# Recognizing a helical surface of maleate isomerase with a nanobody

An arginine projects from a helix of maleate isomerase, offering a binder a positive charge, hydrogen-bond donors and a long stalk to pack against.

The target sequence: METEIPALLRAREAILSDRFTFHASRMRMKNVSKEELERMDDDSLRCAVELSDAAVEVQAYACLVAIMSRGMGYHKVSQQRLHDATVTNGLPTPIVSSAGALVDSLHTIGAKKVSIICPYMKPLTRMVVDYIESEGIEVQDFMALEIPNNLDVAAQDPNAPAELWKKLDVTGIDAIVASACVQMPSLPAIENIEKASGIPTISAAVATTYEILKTLNLEPVAPGGGFLLSGK

The starting nanobody, numbered sequentially rather than by an antibody scheme: QVQLQESGGGLVQPGGSLRLSCAASGDVSRISLMGWYRQSPGKQRELVATISSEGSTDHVYSVKGRFTISRENAKNAWYLQMNSLKPEDTGVYYCHAVLKGGEESWGQGTQVTVSS

Backbone model:
Amino acid sequence: METEIPALLRAREAILSDRFTFHASRMRMKNVSKEELERMDDDSLRCAVELSDAAVEVQAYACLVAIMSRGMGYHKVSQQRLHDATVTNGLPTPIVSSAGALVDSLHTIGAKKVSIICPYMKPLTRMVVDYIESEGIEVQDFMALEIPNNLDVAAQDPNAPAELWKKLDVTGIDAIVASACVQMPSLPAIENIEKASGIPTISAAVATTYEILKTLNLEPVAPGGGFLLSGK
Amino acid sequence: QVQLQESGGGLVQPGGSLRLSCAASGDVSRISLMGWYRQSPGKQRELVATISSEGSTDHVYSVKGRFTISRENAKNAWYLQMNSLKPEDTGVYYCHAVLKGGEESWGQGTQVTVSS
Repeated sequence: METEIPALLRAREAILSDRFTFHASRMRMKNVSKEELERMDDDSLRCAVELSDAAVEVQAYACLVAIMSRGMGYHKVSQQRLHDATVTNGLPTPIVSSAGALVDSLHTIGAKKVSIICPYMKPLTRMVVDYIESEGIEVQDFMALEIPNNLDVAAQDPNAPAELWKKLDVTGIDAIVASACVQMPSLPAIENIEKASGIPTISAAVATTYEILKTLNLEPVAPGGGFLLSGK
Repeated sequence: QVQLQESGGGLVQPGGSLRLSCAASGDVSRISLMGWYRQSPGKQRELVATISSEGSTDHVYSVKGRFTISRENAKNAWYLQMNSLKPEDTGVYYCHAVLKGGEESWGQGTQVTVSS
């Protein structure tokens, strides 16, 4: 989250007058495991309170697998829990989650069938696939890159998805999810994949930026964000 | 604290209907969101429906048009009306509450079995 979402919003500042400030609070996790993800989700309440102390206008919960590990549909509950924490803190703040944003963006573009690239080990990737399918979206194919260390996920080549998508079965799909993880960089690849495939392409970061802009009542337009952030 | 008690589970044939109830006791004024979850054997627990303190409802895709969450404020009770039941709806159904501050409370669960 801390790199690609700000990059999209800064690129938007080159074409529109709105200006953004960024504030972060981090949840601790070194290895991507179910136990660590559940502790990370519990810790999100602290982060939401801390960020609301800065009177921010919207918060984004960027670890979608921490949400998805709590069960199918949990993003709706997570968003309520975090919002309630900010209300109790006296500074009510709208909440966007990357898990909710990814699913909602696929619905927004009318996608019924998708193919997905995930950085995770196979069991965690299956959880992501099942979560998306529980929302009425068929997953045609998926790729698990099997990167166990979160820092190594963040260090992946941001252009790699522009080659990786070619290994996916894209027959009859409506969208490519070039990165189902905000930590896995993909932003430079989004428009290249769309041009090469002719298929709308999103990432968790692009989807989260879209929902941030909508929540702020701003036009959901940002250069480099592909079809979803094109204004079309 | 808030305590939740489910009731209304049971065995039903495909195509049938069932109504689950959730009774809340304790400091019920702290409830900001009520929901129903379900868990089938060997699967991850999944959200089914939510209803906010303002009465806004949301239903997951697999149950839209078939299930309806509702509440009865006078009784501190919430309901899940389940129509057109399918074998894949089989599982343990849990009542769930989000409380002020983001805390959660869970019921003990009630078994729903859809089979011929």

That arginine, target Arg81, meets the binder's CDR3 loop through Val98, Glu104 and the backbone of Gly102. CDR1 faces target Gln80 and Asp84, CDR2 reaches target Lys76, and the framework lies along the target loop around Met72. All structures and binding effects described here come from calculation, not experiment. Each round alters the template, the best design so far.

## 1. Ser32 to Lys, Leu33 to Thr

Changing Ser32 to Lys and Leu33 to Thr in CDR1 is predicted to be very harmful. In the template, Ser32 hydrogen-bonds to target Asp84 and Leu33 rests against target Gln80. The variant cannot be placed reliably, so its contacts are unknown and neither change can be singled out.

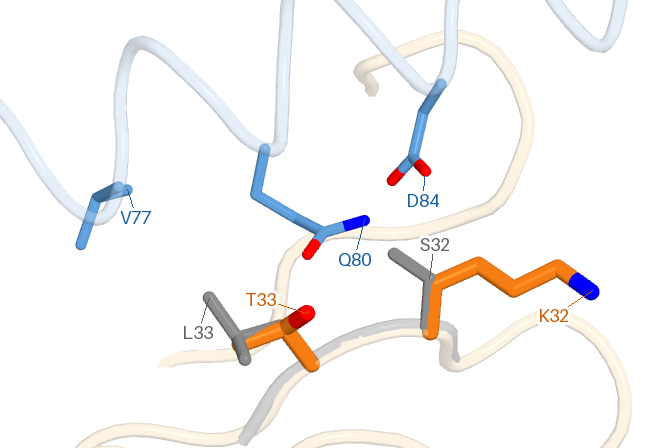
Ser32 to Lys and Leu33 to Thr, overlaid on the earlier pose, with old side chains gray, new ones orange and target Val77, Gln80 and Asp84 blue. The close-ups each come from a single predicted structure, whose polar contacts are dashed; some don't hold up in repeat predictions, and the text doesn't count them.

## 2. Ser32 to Gly, Glu104 to Met

With Ser32 to Gly in CDR1 and Glu104 to Met in CDR3, computed binding goes up. Gly32 gives up the hydrogen bond to target Asp84. Met104 loses glutamate's salt bridges to target Arg70 and Arg81 but still lies against Arg81. A backbone hydrogen bond to target Thr88 passes from binder Gly101 to Lys100.

A flexible, nonpolar side chain may suit the arginine's stalk, although either change could account for the gain. Both enter the template.

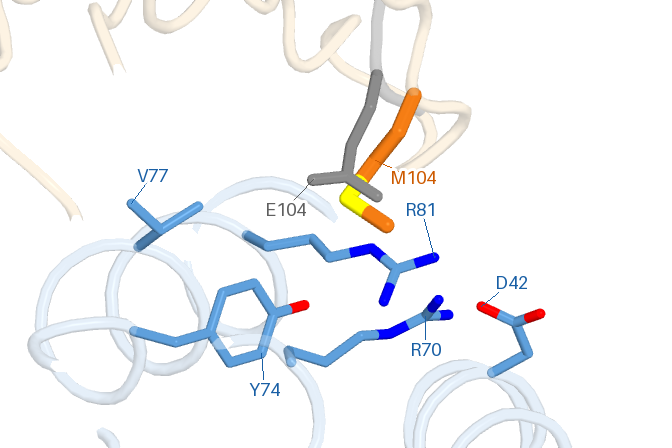
Glu104 to Met, near target Arg70, Tyr74 and Arg81.

## 3. Ser56 to Thr

Ser56 to Thr in CDR2 is predicted to be harmless, with no clear benefit. Neither residue makes lasting contact with the target, so the added methyl group probably has nothing to engage. The template keeps serine.

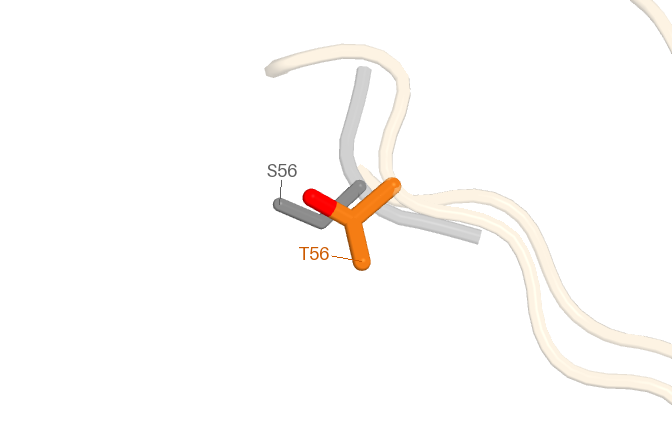
Ser56 to Thr, with no target residue close enough to draw.

## 4. Val28 to Thr, Leu33 to Ile

Val28 to Thr and Leu33 to Ile, both in CDR1, leave computed binding about level. Position 28 has no steady partner either way. Ile33 keeps leucine's contact with target Gln80 and exchanges target Val77 for Arg81. Binder Met104 gains packing against target Arg70, while binder Lys100 loses its bond to target Thr88. These shifts may cancel, and the template is unchanged.

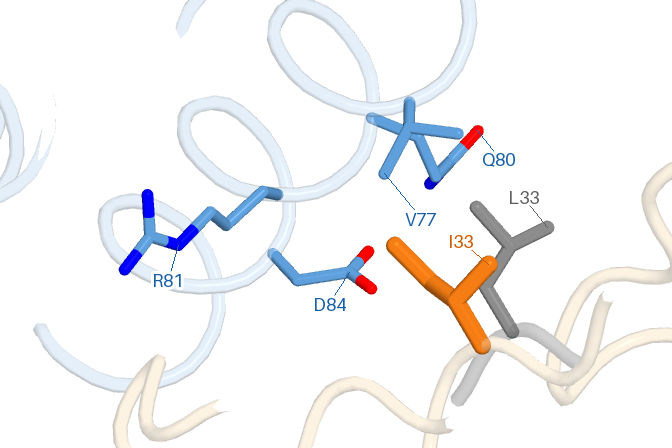
Leu33 to Ile, near target Val77, Gln80, Arg81 and Asp84.

## 5. Ser52 to Thr, Met104 to Gln

The predicted effect of Ser52 to Thr in CDR2 and Met104 to Gln in CDR3 is strongly negative. Position 52 has no persistent contact before or after. Gln104 stays against target Arg81 and adds a hydrogen bond to target Tyr74. That bond may not repay the cost of stripping water from an amide, though an indirect effect of Thr52 remains possible. Both changes are dropped.

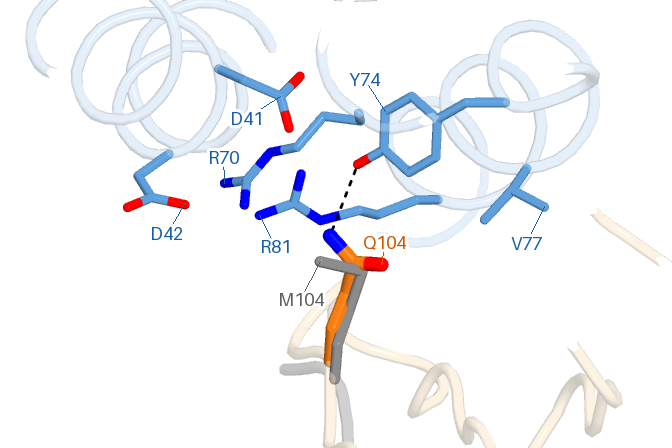
Met104 to Gln, near target Arg70, Tyr74 and Arg81.

## 6. Thr50 to Asp, Gly102 to Asn

Thr50 to Asp in CDR2, paired with Gly102 to Asn in CDR3, is expected to hurt badly. The template's Thr50 grazes target Val77, and its Gly102 backbone bonds to target Arg81. No dependable complex emerges for the variant. A charge beside nonpolar valine could be responsible, as could the loss of glycine's backbone freedom.

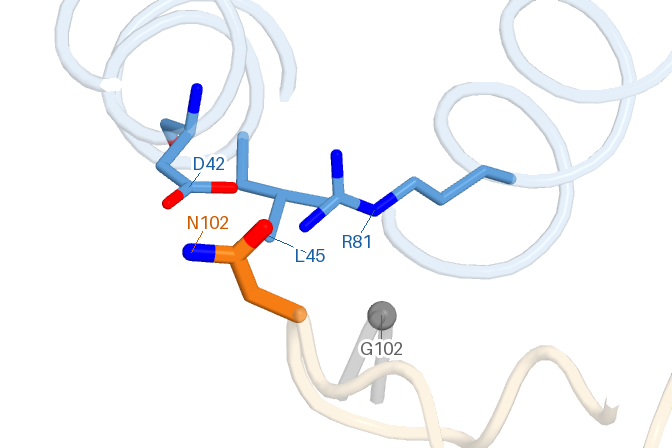
Gly102 to Asn, overlaid on the earlier pose, with target Asp42, Leu45 and Arg81.

## 7. Thr50 to Met, His96 to Trp, Gly102 to Asp

Computed binding goes down with Thr50 to Met in CDR2 plus His96 to Trp and Gly102 to Asp in CDR3. Met50 and Trp96 turn glancing contacts with target Val77 into packing, and Met50 also reaches target Lys76. Asp102 meets target Leu45 and replaces the backbone bond to Arg81 with a salt bridge.

Meanwhile, binder Leu33, Lys100 and Met104 lose their contacts with target Val77, Thr88 and Arg81, respectively. The larger side chains seem to gain partners at the expense of the existing fit, and none is retained.

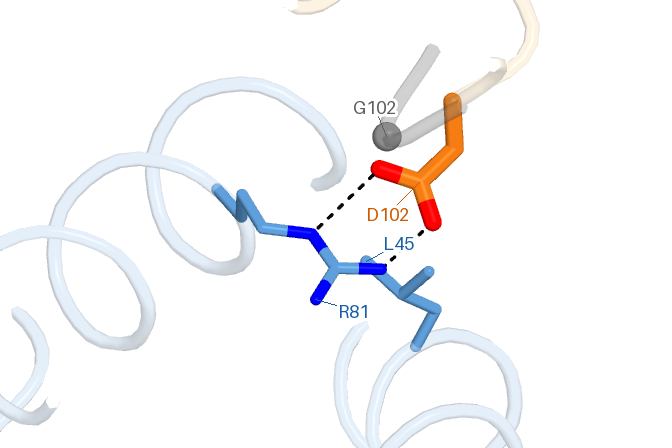
Gly102 to Asp, beside target Leu45 and Arg81.

## 8. Val98 to Ile, Lys100 to Arg, Gly101 to Phe

The CDR3 combination of Val98 to Ile, Lys100 to Arg and Gly101 to Phe is predicted to be harmful. Ile98 keeps target Arg81 and adds Val77, while Arg100 preserves the backbone bond to target Thr88. Phe101 presses on Thr88, which glycine only brushed. These contacts do not explain the decline, and the template stands.

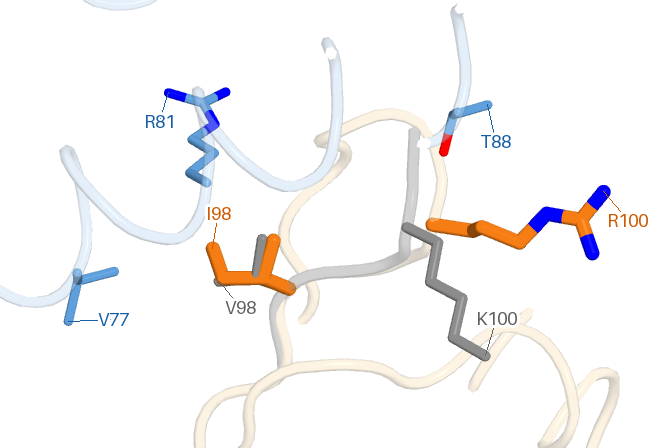
Val98 to Ile and Lys100 to Arg, with target Val77, Arg81 and Thr88.

## 9. Asp58 to Leu, Gly101 to Lys

After Asp58 to Leu in CDR2 and Gly101 to Lys in CDR3, computed binding goes down sharply. In the template, Asp58 forms a salt bridge with target Lys76, and Gly101 skims target Leu45, Ala85 and Thr88. The variant's placement is uncertain, leaving open which change does the damage. Neither is kept.

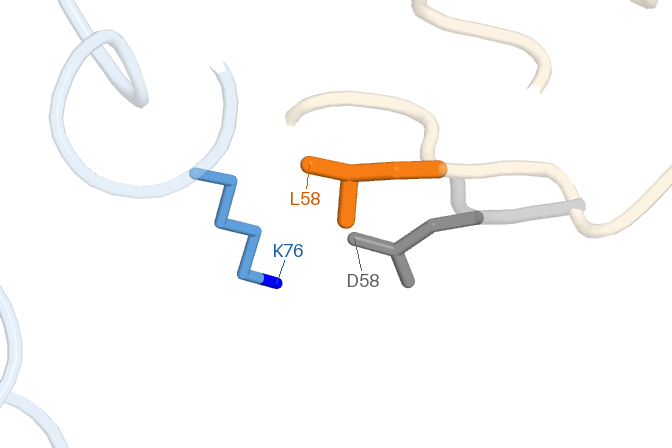
Asp58 to Leu, beside target Lys76.

## 10. Asp58 to Val

Asp58 to Val alone is expected to hurt severely. Valine cannot form the salt bridge to target Lys76, and no trustworthy pose shows what it does instead. The loss belongs to this one change, but the result cannot separate the missing charge from valine's shape and backbone preferences.

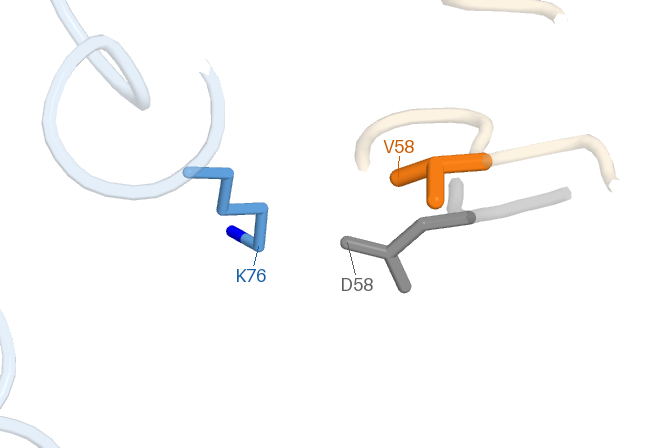
Asp58 to Val, beside target Lys76.

## 11. Asp58 to Pro

Asp58 to Pro alone is predicted to be helpful. The salt bridge gives way to packing against target Lys76, so the charge pair is dispensable. Nonpolar character is evidently insufficient, given the results for valine and the leucine-containing pair. Proline's compact ring may fit the lysine better, or hold the backbone in a favorable shape. Pro58 joins the template.

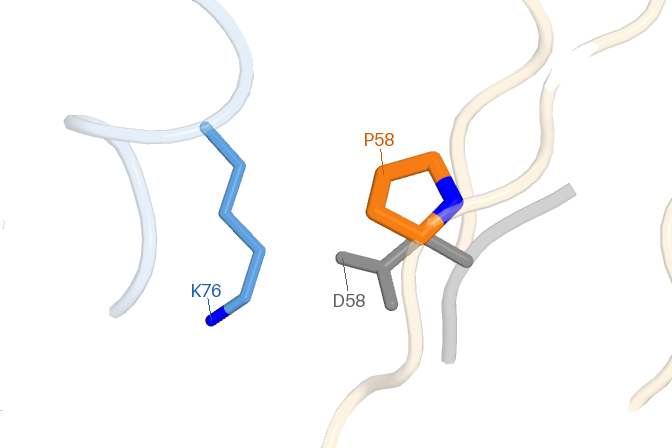
Asp58 to Pro, beside target Lys76.

## 12. Met104 to Ile

For Met104 to Ile, the predicted effect is strongly negative. Isoleucine still lies against target Arg81, and binder His96 even gains packing with target Val77, so the contacts reveal no cause. Methionine's longer, unbranched chain may follow the arginine more comfortably. It stays in the template.

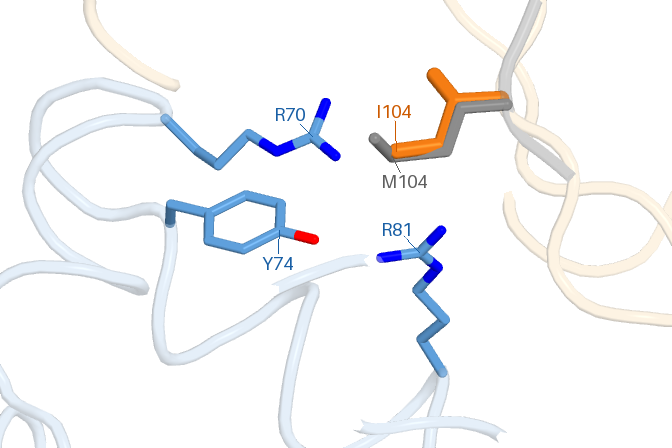
Met104 to Ile, near target Arg70, Tyr74 and Arg81.

## 13. His96 to Asn, Gly102 to Lys

His96 to Asn and Gly102 to Lys in CDR3 are together predicted to be very harmful. The template's His96 lightly touches target Val77, and its Gly102 backbone bonds to target Arg81. The variant has no reliably modelled arrangement. Repulsion between the new lysine and Arg81 is plausible, but Asn96 may contribute.

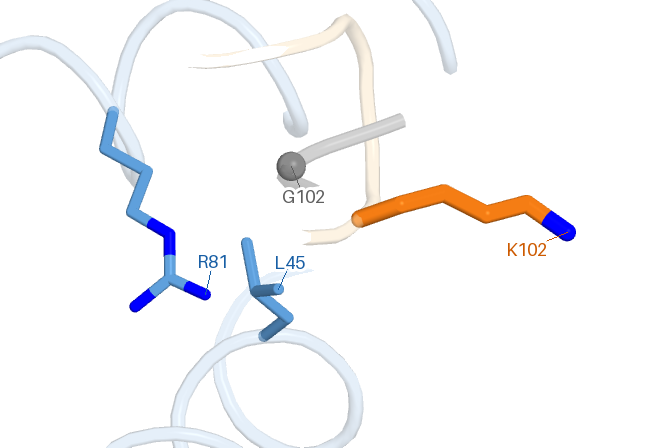
Gly102 to Lys, overlaid on the earlier pose, with target Leu45 and Arg81.

## 14. Leu33 to Gln, Ser52 to Asn, Gly102 to Leu

Leu33 to Gln, Ser52 to Asn and Gly102 to Leu, one in each CDR, are expected to hurt. Gln33 trades packing on target Val77 for a hydrogen bond to its backbone, and positions 33 and 52 both remain against target Gln80. Leu102 keeps the backbone bond to target Arg81 and adds contact with target Leu45 and Ala85.

However, the nanobody shifts, and its Tyr61 loses target Gly136. Accommodating the new side chains may disturb the wider fit. The template is retained.

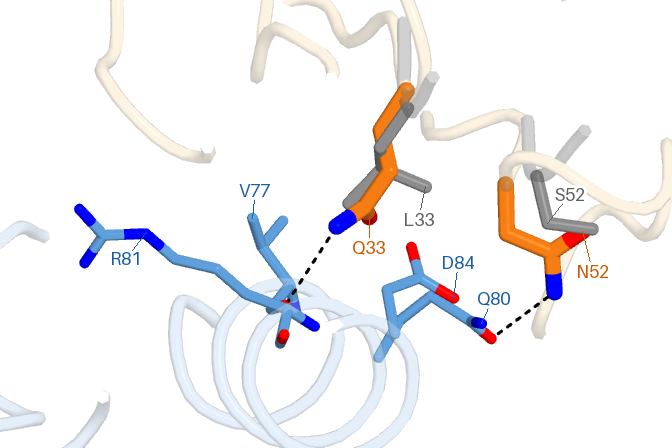
Leu33 to Gln and Ser52 to Asn, with target Val77, Gln80, Arg81 and Asp84.

## 15. Leu33 to Val, Glu54 to Ser, Gly102 to Arg

With Leu33 to Val, Glu54 to Ser and Gly102 to Arg, computed binding goes down steeply. In the template, Leu33 covers target Val77 and Gln80, Glu54 in CDR2 sits near the like-charged target Asp84, and Gly102 bonds to target Arg81. The variant's contacts cannot be assigned with confidence. Any relief from removing the acid may be outweighed by valine's shorter reach or by placing arginine beside arginine.

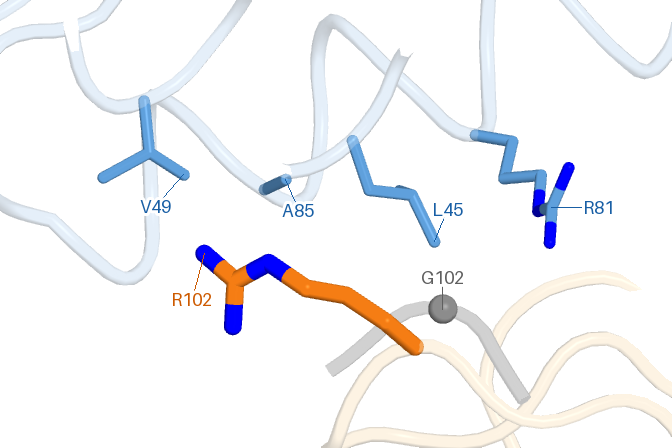
Gly102 to Arg, overlaid on the earlier pose, with target Leu45, Val49, Arg81 and Ala85.

## 16. Val28 to Thr, Leu33 to Ile, Ser56 to Thr

Combining Val28 to Thr, Leu33 to Ile and Ser56 to Thr has a positive predicted effect. Ile33 again keeps target Gln80 and exchanges Val77 for Arg81, and binder Ser53 gains a hydrogen bond to target Asp84. Positions 28 and 56 still lack steady contacts.

These changes were neutral in rounds 3 and 4, so the benefit may depend on their combination or on Pro58. All three are carried forward.

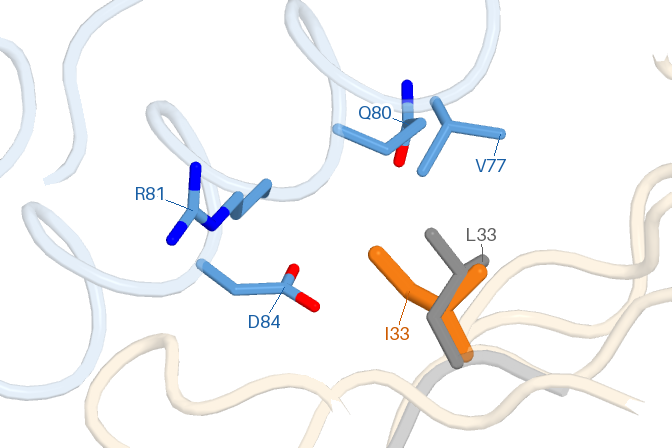
Leu33 to Ile, near target Val77, Gln80, Arg81 and Asp84.

## What this target wants

The best design, from round 16, carries Thr28, Gly32, Ile33, Thr56, Pro58 and Met104. Its interface is confidently modelled, and its predicted binding is far better than the starting nanobody's.

Its sequence: QVQLQESGGGLVQPGGSLRLSCAASGDTSRIGIMGWYRQSPGKQRELVATISSEGTTPHVYSVKGRFTISRENAKNAWYLQMNSLKPEDTGVYYCHAVLKGGEMSWGQGTQVTVSS

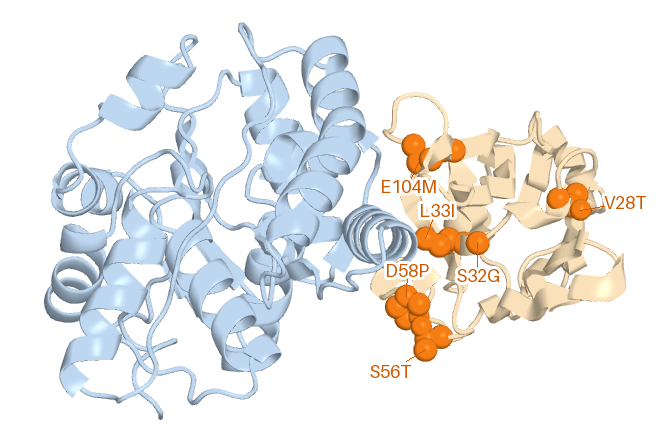
The final complex, with the target pale blue, the binder pale orange and side chains that differ from the start as orange spheres.

The predictions favor surrounding target Arg81 with nonpolar side chains from binder Ile33, Val98 and unbranched Met104, plus a backbone hydrogen bond from Gly102. They also favor proline at position 58 against target Lys76, and the best model has Ser53 bonding to target Asp84. Binder framework residues Gln44 to Leu47 hold the target's Met72 loop, and Tyr61 meets target Glu135 and Gly136, though no round tests these.

The predictions disfavor valine at 58 and isoleucine at 104. Every variant replacing Gly101 or Gly102 also fares worse, always alongside other changes, so keeping both glycines is the cautious choice. On this surface, computed binding appears to reward a well-fitting shape more than additional salt bridges or bulk.